# Editing a nanobody against a CDI immunity protein

The target is a CDI immunity protein domain-containing protein from Gammaproteobacteria.

Target sequence: MKIEDLAFIASKSNNMERDITEYCEQYLCTPPECLNQLTLHVAENYHTGKYSYEFSDEVVNLVFGHMTDDFILDHTVGNTLPEPAFSIYLAFDSGEYQRRSDADTVCPIKKYTDPEIALILEEYKGT

Starting nanobody, numbered sequentially along the chain: EVQLVESGGGTVQPGGSLRLSCEVSGTDFNLNRLGWDRQAPGKQRELVATINALGLTLYADSVKGRFAISRDKDKNTVYLEMNNLKPEDTAVYYCDVEYYDFSTKRLGDSWGQGTQVTVSS

This is the structural model for those sequences.
Amino acid sequence: MKIEDLAFIASKSNNMERDITEYCEQYLCTPPECLNQLTLHVAENYHTGKYSYEFSDEVVNLVFGHMTDDFILDHTVGNTLPEPAFSIYLAFDSGEYQRRSDADTVCPIKKYTDPEIALILEEYKGT
Amino acid sequence: EVQLVESGGGTVQPGGSLRLSCEVSGTDFNLNRLGWDRQAPGKQRELVATINALGLTLYADSVKGRFAISRDKDKNTVYLEMNNLKPEDTAVYYCDVEYYDFSTKRLGDSWGQGTQVTVSS
Repeated sequence: MKIEDLAFIASKSNNMERDITEYCEQYLCTPPECLNQLTLHVAENYHTGKYSYEFSDEVVNLVFGHMTDDFILDHTVGNTLPEPAFSIYLAFDSGEYQRRSDADTVCPIKKYTDPEIALILEEYKGT
Repeated sequence: EVQLVESGGGTVQPGGSLRLSCEVSGTDFNLNRLGWDRQAPGKQRELVATINALGLTLYADSVKGRFAISRDKDKNTVYLEMNNLKPEDTAVYYCDVEYYDFSTKRLGDSWGQGTQVTVSS
């Protein structure tokens, strides 16, 4: 199973726990690491234009739904969420609505999502 | 529940400097994005600066090169260093945080009561 297959499953499913578990067994990684890899994959392909905002947002919304599940939290210490997965989710979430403080012609995706994704990728692509 | 305590506002002359602080307290939360907004009399509230959990910063064009946001993770405190202040920077400055609350399992927003910054000769 490749990371692209996980992204597709997340876009079409309500629950991906089994698919995360299979990926982790295949690549010898933890569930939080899988979520980080998946969301970075989505962010990178969104940034290059391969994934639409809508597809990307659907994937990260399902990922966020899992971040507090026991099989994820069992691999974290204290009250923490996987990073950069959580920050990537919030970047897409910020594009979901029009703000009253912005003019009606302002695109929230271009103003909020795109700059945040670019900054996150700059931090993590160099690693 | 998240609580915010803002400090550091005041009156300065043009070209002066101020440092705003916002201490965030509470239990069972994960801070994701901290920042500062401002509202001048008769104007809409505007974003000034943000810093996320990864340390990545974003600034309004009007303050780039003059203002610097930073955070101290050990103290859960966000700072705004404001340099080369101009009369146009006169506003109430609000600390703003976005967080995940583990006890309610929800995203939350909180903001402070605001601190006045006045730049006048």

All structures and outcomes here come from computer prediction, not measurement.

## Across the three binding loops

The first trial is L54I/E98W. The binder's CDR2 Leu54 rests on target Glu83, Ser87, Ile120 and Tyr124, while its CDR3 Glu98 sits near the like-charged target Asp93. The variant is a weaker predicted binder than the start. With no reliable pose, the cause stays open.

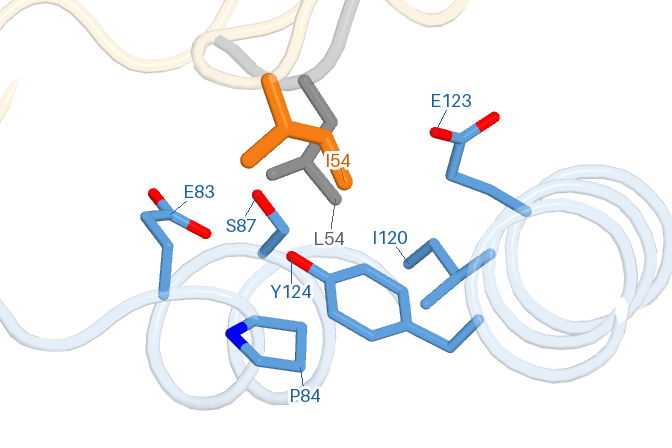
L54I near target Glu83, Ser87, Ile120 and Tyr124, with the old side chain gray, the new one orange and target residues blue. In every panel, a dashed line is a polar contact in that particular model; a bond that most other predictions lack is treated as absent in the text.

Next comes D28S/R33L, in CDR1. Asp28 grazes target Asn79, and Arg33 forms a salt bridge with target Glu116. The pair seems to hurt predicted binding. Leucine cannot form that bridge, but the pose is too uncertain to blame either edit.

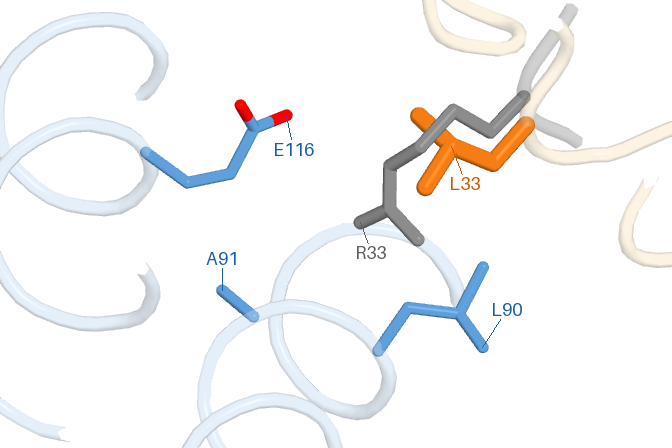
R33L near target Leu90 and Glu116.

F29Y/Y100E changes Phe29, which brushes target Asn79, and Tyr100, which lies against target Phe64, Thr68 and Leu81. It reduces predicted affinity and yields no dependable pose. A charge may be unwelcome on that largely hydrophobic patch.

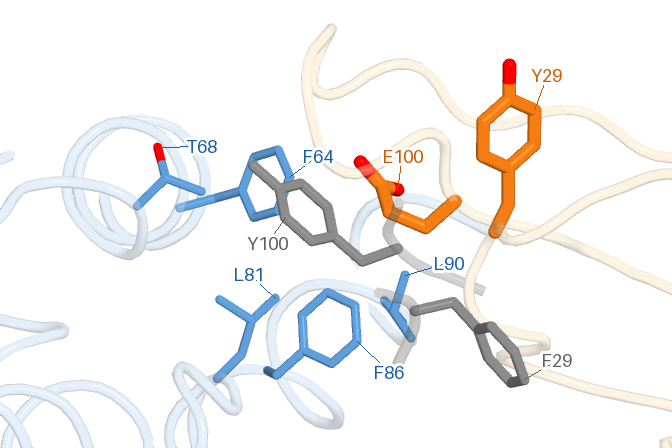
Y100E/F29Y, with target Phe64, Thr68, Leu81 and Phe86.

L31S replaces a CDR1 leucine with no consistent target contact. The variant is a much stronger predicted binder and becomes the working design. Ser31 only skims target Thr80, Leu81 and Phe86, but the binder's Ala53 now meets target Glu83, its Leu58 meets Glu116, and its Tyr100 hydrogen-bonds to Thr68. A smaller, polar side chain probably lets the loops settle differently.

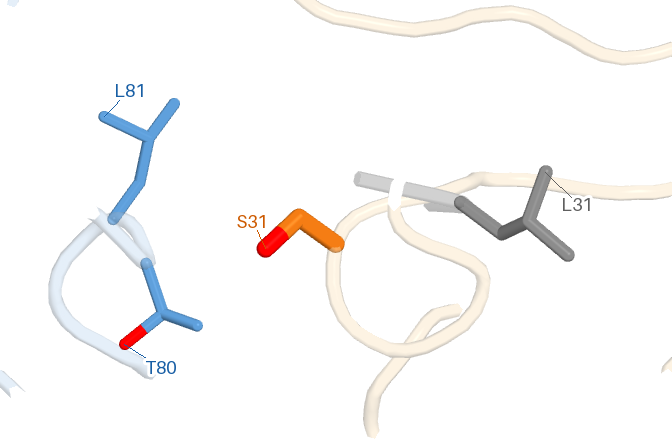
L31S beside target Thr80 and Leu81.

E98I/Y100L alters Glu98, still near target Asp93, and Tyr100, on the Phe64 patch. It seems to help predicted binding greatly, and both edits are kept. Ile98 lightly touches target Leu90, and Leu100 keeps the tyrosine's packing partners without its hydrogen bond. The binder's Lys105 also reaches target Thr68. Relief of charge repulsion, a better hydrophobic fit, or both could be responsible.

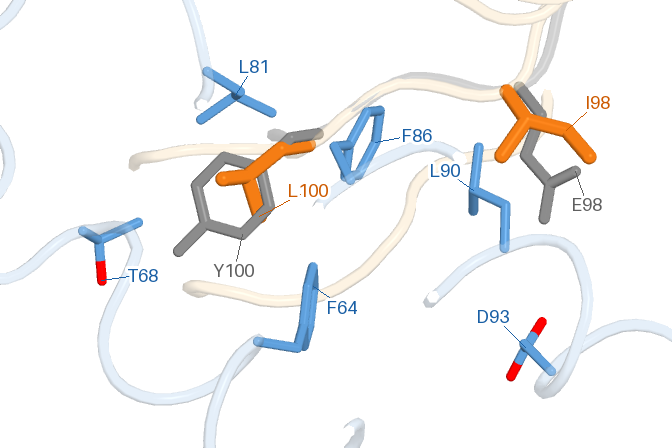
Y100L/E98I, with target Phe64, Thr68, Leu81, Leu90 and Asp93.

R33Q/L56Q changes Arg33, which touches target Leu90 and pairs with Glu116, and Leu56, which covers target Leu119, Ile120 and Glu123. It lowers predicted affinity. Gln33 loses the salt bridge, while Gln56 gives up Glu123 and hydrogen-bonds to the Leu119 backbone. That bond apparently does not repay the losses.

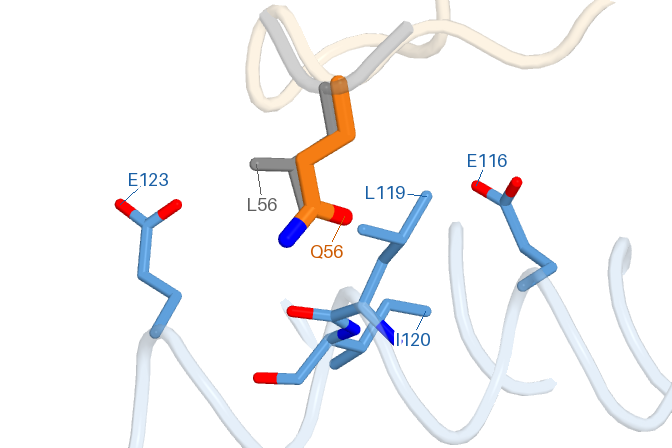
L56Q beside target Leu119, Ile120 and Glu123.

## The target's Asn79 loop and nearby helices

S31K lengthens the serine that skims target Asn79, Thr80, Leu81 and Phe86. Against the working design, this is a weaker predicted binder. Lys31 packs against Thr80 alone, suggesting that a long, charged side chain fits poorly here.

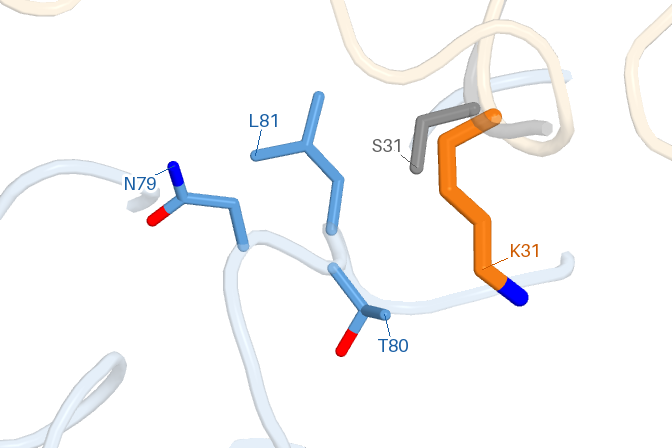
S31K beside target Asn79, Thr80 and Leu81.

D28H/S31H replaces the same serine along with Asp28, which grazes target Asn79 and Thr80. It appears to harm predicted binding. His28 only brushes Asn79, and His31, like lysine, reaches just Thr80. Bulk at 31 may again be the trouble, though the edits cannot be separated.

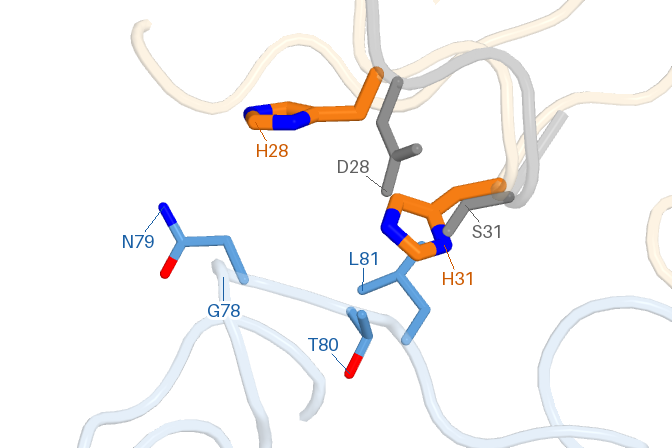
S31H/D28H beside target Asn79, Thr80 and Leu81.

L54Y/L58W puts aromatics in CDR2, where Leu54 sits among target Glu83, Pro84, Ser87, Ile120 and Tyr124, and Leu58 lies on target Pro115, Glu116 and Leu119. Predicted affinity falls sharply. No trustworthy pose emerges, so crowding is only a guess.

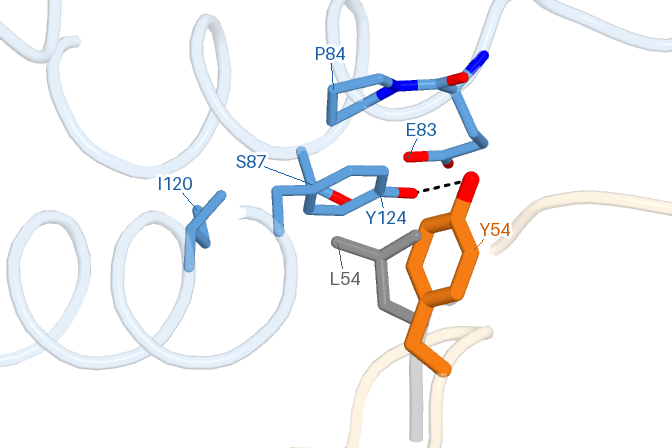
L54Y near target Glu83, Pro84, Ser87, Ile120 and Tyr124.

S31N/L58Q puts amides in place of Ser31, loosely against the target's Asn79 loop, and Leu58, on the Glu116 helix. The variant is a stronger predicted binder and becomes the working design. Asn31 packs against target Thr80 and Leu81 and hydrogen-bonds to Glu83 and the Leu81 backbone. Gln58 keeps Pro115 and Leu119 and hydrogen-bonds to Glu116.

The binder's Phe29 also settles onto target Asn79 and Leu81, and its Asn30 forms a backbone-to-backbone hydrogen bond with Asn79. Together, these gains seem to outweigh the loss of Arg33's salt bridge.

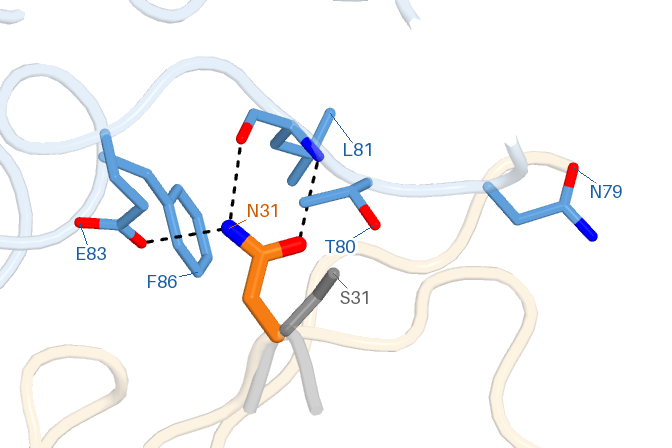
S31N with target Thr80, Leu81 and Glu83.

A53T/F102Y adds hydroxyls at Ala53, which touches target Glu83, and Phe102, which touches target Thr68. It looks detrimental to predicted binding. Thr53 hydrogen-bonds to Glu83 and Tyr102 to the Asn79 backbone, but the binder's Phe29 and Asn30 lose their new contacts. The added bonds may come at the expense of CDR1's fit.

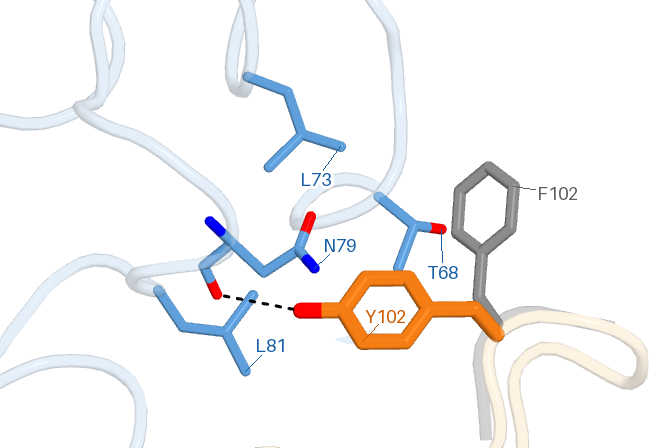
F102Y with target Thr68, Asn79 and Leu81.

N30T/L54Y changes Asn30, backbone-bonded to target Asn79, and Leu54, against target Glu83, Ser87, Ile120 and Tyr124. It greatly reduces predicted affinity. Thr30 has no stable contact, and the binder's Phe29 leaves Asn79 and Leu81. Tyr54 hydrogen-bonds to Tyr124 but loses Glu83 and Ile120. Either edit might unseat the binder.

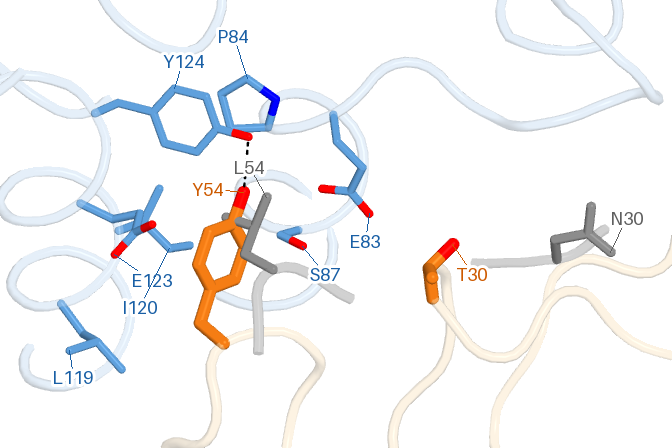
L54Y/N30T, with target Glu83, Ser87, Ile120 and Tyr124.

F29Y/N31L alters Phe29, lying on target Leu73, Asn79 and Leu81, and Asn31, bonded to target Leu81 and Glu83. This is a much weaker predicted binder. Tyr29 merely grazes Asn79, and Leu31 makes no steady contact, just as at the start. Leucine's inability to form side-chain hydrogen bonds probably contributes.

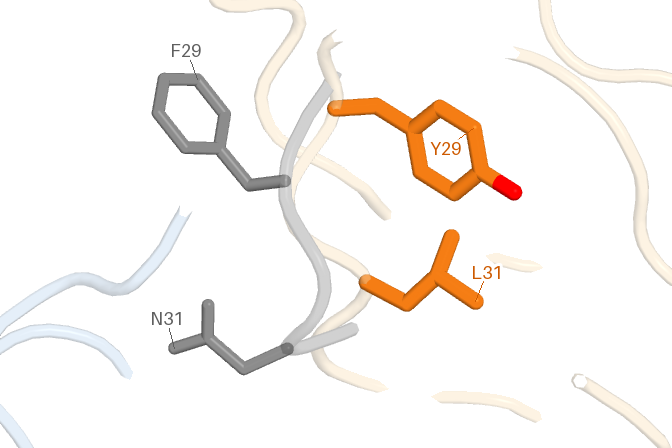
N31L/F29Y, with the old binder laid onto the new pose and no target residue close enough to draw.

F29R/L100D puts charges at Phe29, on the target's Leu73 and Leu81, and Leu100, on its Phe64, Thr68, Leu81 and Phe86. It seems to hurt predicted binding badly. There is no credible pose, but burying charges against these mostly nonpolar residues would likely be costly.

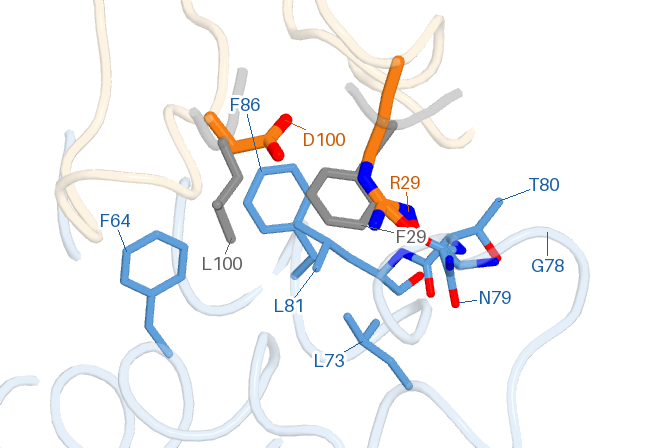
L100D/F29R near target Phe64, Leu73, Leu81 and Phe86.

N31G removes the side chain that hydrogen-bonds to target Leu81 and Glu83. The substitution lowers predicted affinity. Gly31 just brushes Leu81 and Phe86, and the binder's Phe29 and Asn30 lose their hold on Asn79. Smallness alone seems insufficient: the asparagine probably anchors its neighbors too.

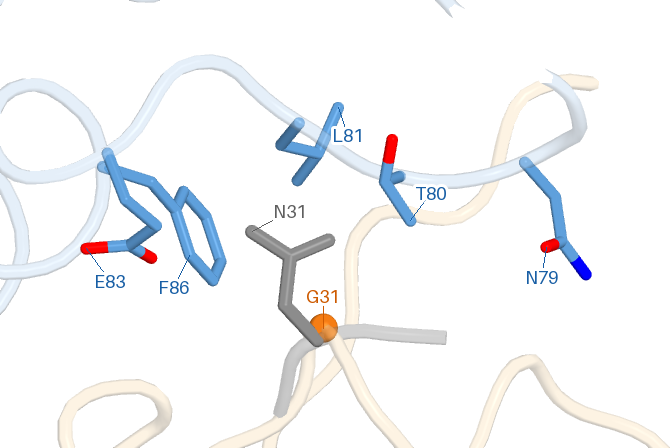
N31G with target Thr80, Leu81, Glu83 and Phe86.

## The hydrophobic surfaces

F29I/L107F exchanges hydrophobic shapes at Phe29, on target Leu73, Asn79 and Leu81, and Leu107, on target Phe64, Phe86, Tyr89 and Leu90. The variant is predicted to bind far more weakly. Ile29 has no lasting contact, and Phe107 trades Tyr89 and Leu90 for Thr68 and Leu81. CDR1 also loses hydrogen bonds to the target backbone. Shape appears to matter at one or both sites.

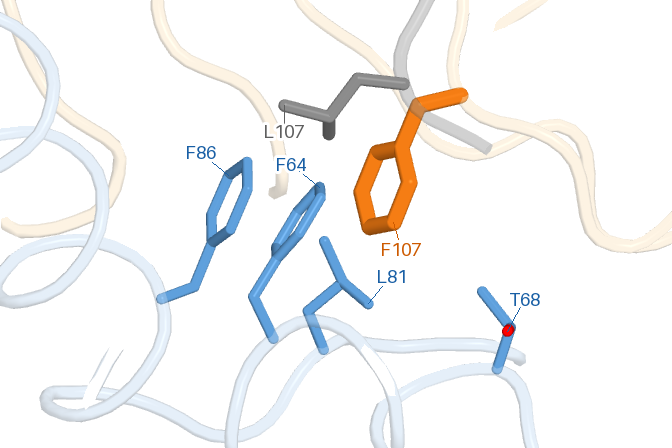
L107F with target Phe64, Thr68, Leu81 and Phe86, the old binder laid onto the new pose.

L56F enlarges the leucine covering target Leu119, Ile120 and Glu123. It seems to impair predicted binding. Phe56 touches the same three residues, and although the binder's Gln58 loses Leu119, the contacts offer little explanation.

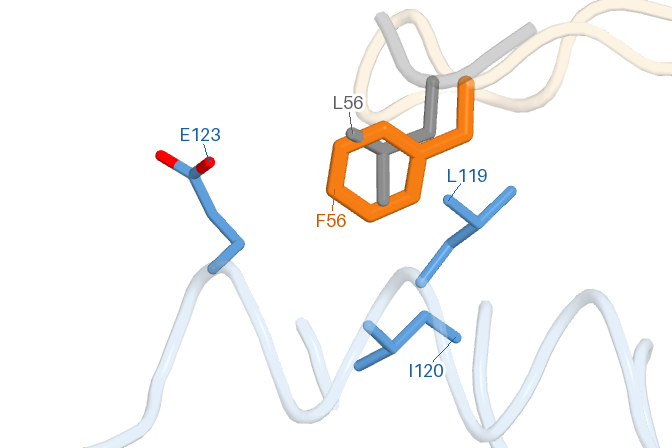
L56F beside target Leu119, Ile120 and Glu123.

L54Y, on its own, replaces the leucine against target Glu83, Ser87, Ile120 and Tyr124. It cuts predicted affinity steeply. Tyr54 keeps only Glu83, and the binder's Phe29 and Asn30 come away from Asn79, even as its Arg33 regains the salt bridge. The ring is probably too large for this site, which fits both earlier trials containing it.

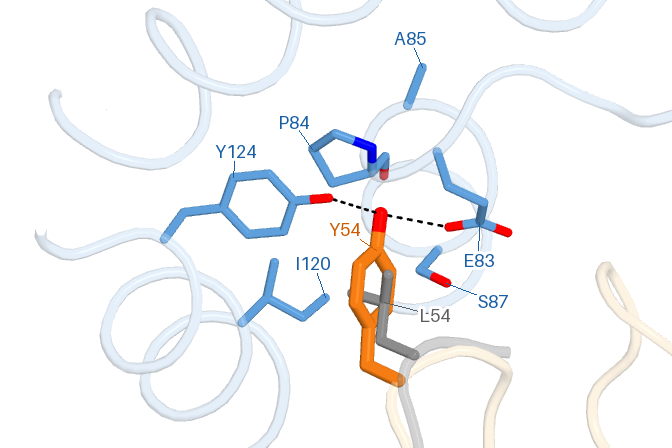
L54Y with target Glu83, Ser87, Ile120 and Tyr124.

## What this target wants

The best design carries L31N/L58Q/E98I/Y100L. It is predicted to bind far better than the start, with a confidently modelled interface.

Final sequence: EVQLVESGGGTVQPGGSLRLSCEVSGTDFNNNRLGWDRQAPGKQRELVATINALGLTQYADSVKGRFAISRDKDKNTVYLEMNNLKPEDTAVYYCDVIYLDFSTKRLGDSWGQGTQVTVSS

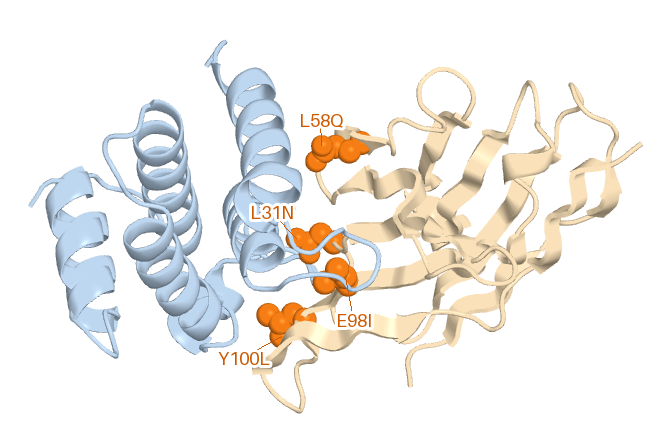
The final complex, with the target pale blue, the binder pale orange and side chains that differ from the start as orange spheres.

The predictions favor a compact, polar side chain at binder position 31, especially asparagine bonded to target Leu81 and Glu83. Beside it, Phe29 and the Asn30 backbone hold the target's Asn79 loop. In CDR2, they favor leucine at 54 and 56 against target Ile120 and its neighbors, with Asn52 and Gln58 hydrogen-bonding to Glu116. In CDR3, they favor leucines at 100 and 107 over target Phe64 and Phe86, and uncharged isoleucine at 98. The preferences at 29, 58, 98, 100 and 107 rest on paired edits and are less certain.

The predictions argue against leucine, lysine or glycine at binder position 31, tyrosine at 54, phenylalanine at 56, and probably acidic residues at 98 and 100. They also suggest that an extra hydrogen bond or salt bridge is a poor trade if CDR1 loses its grip on the target's Asn79 loop.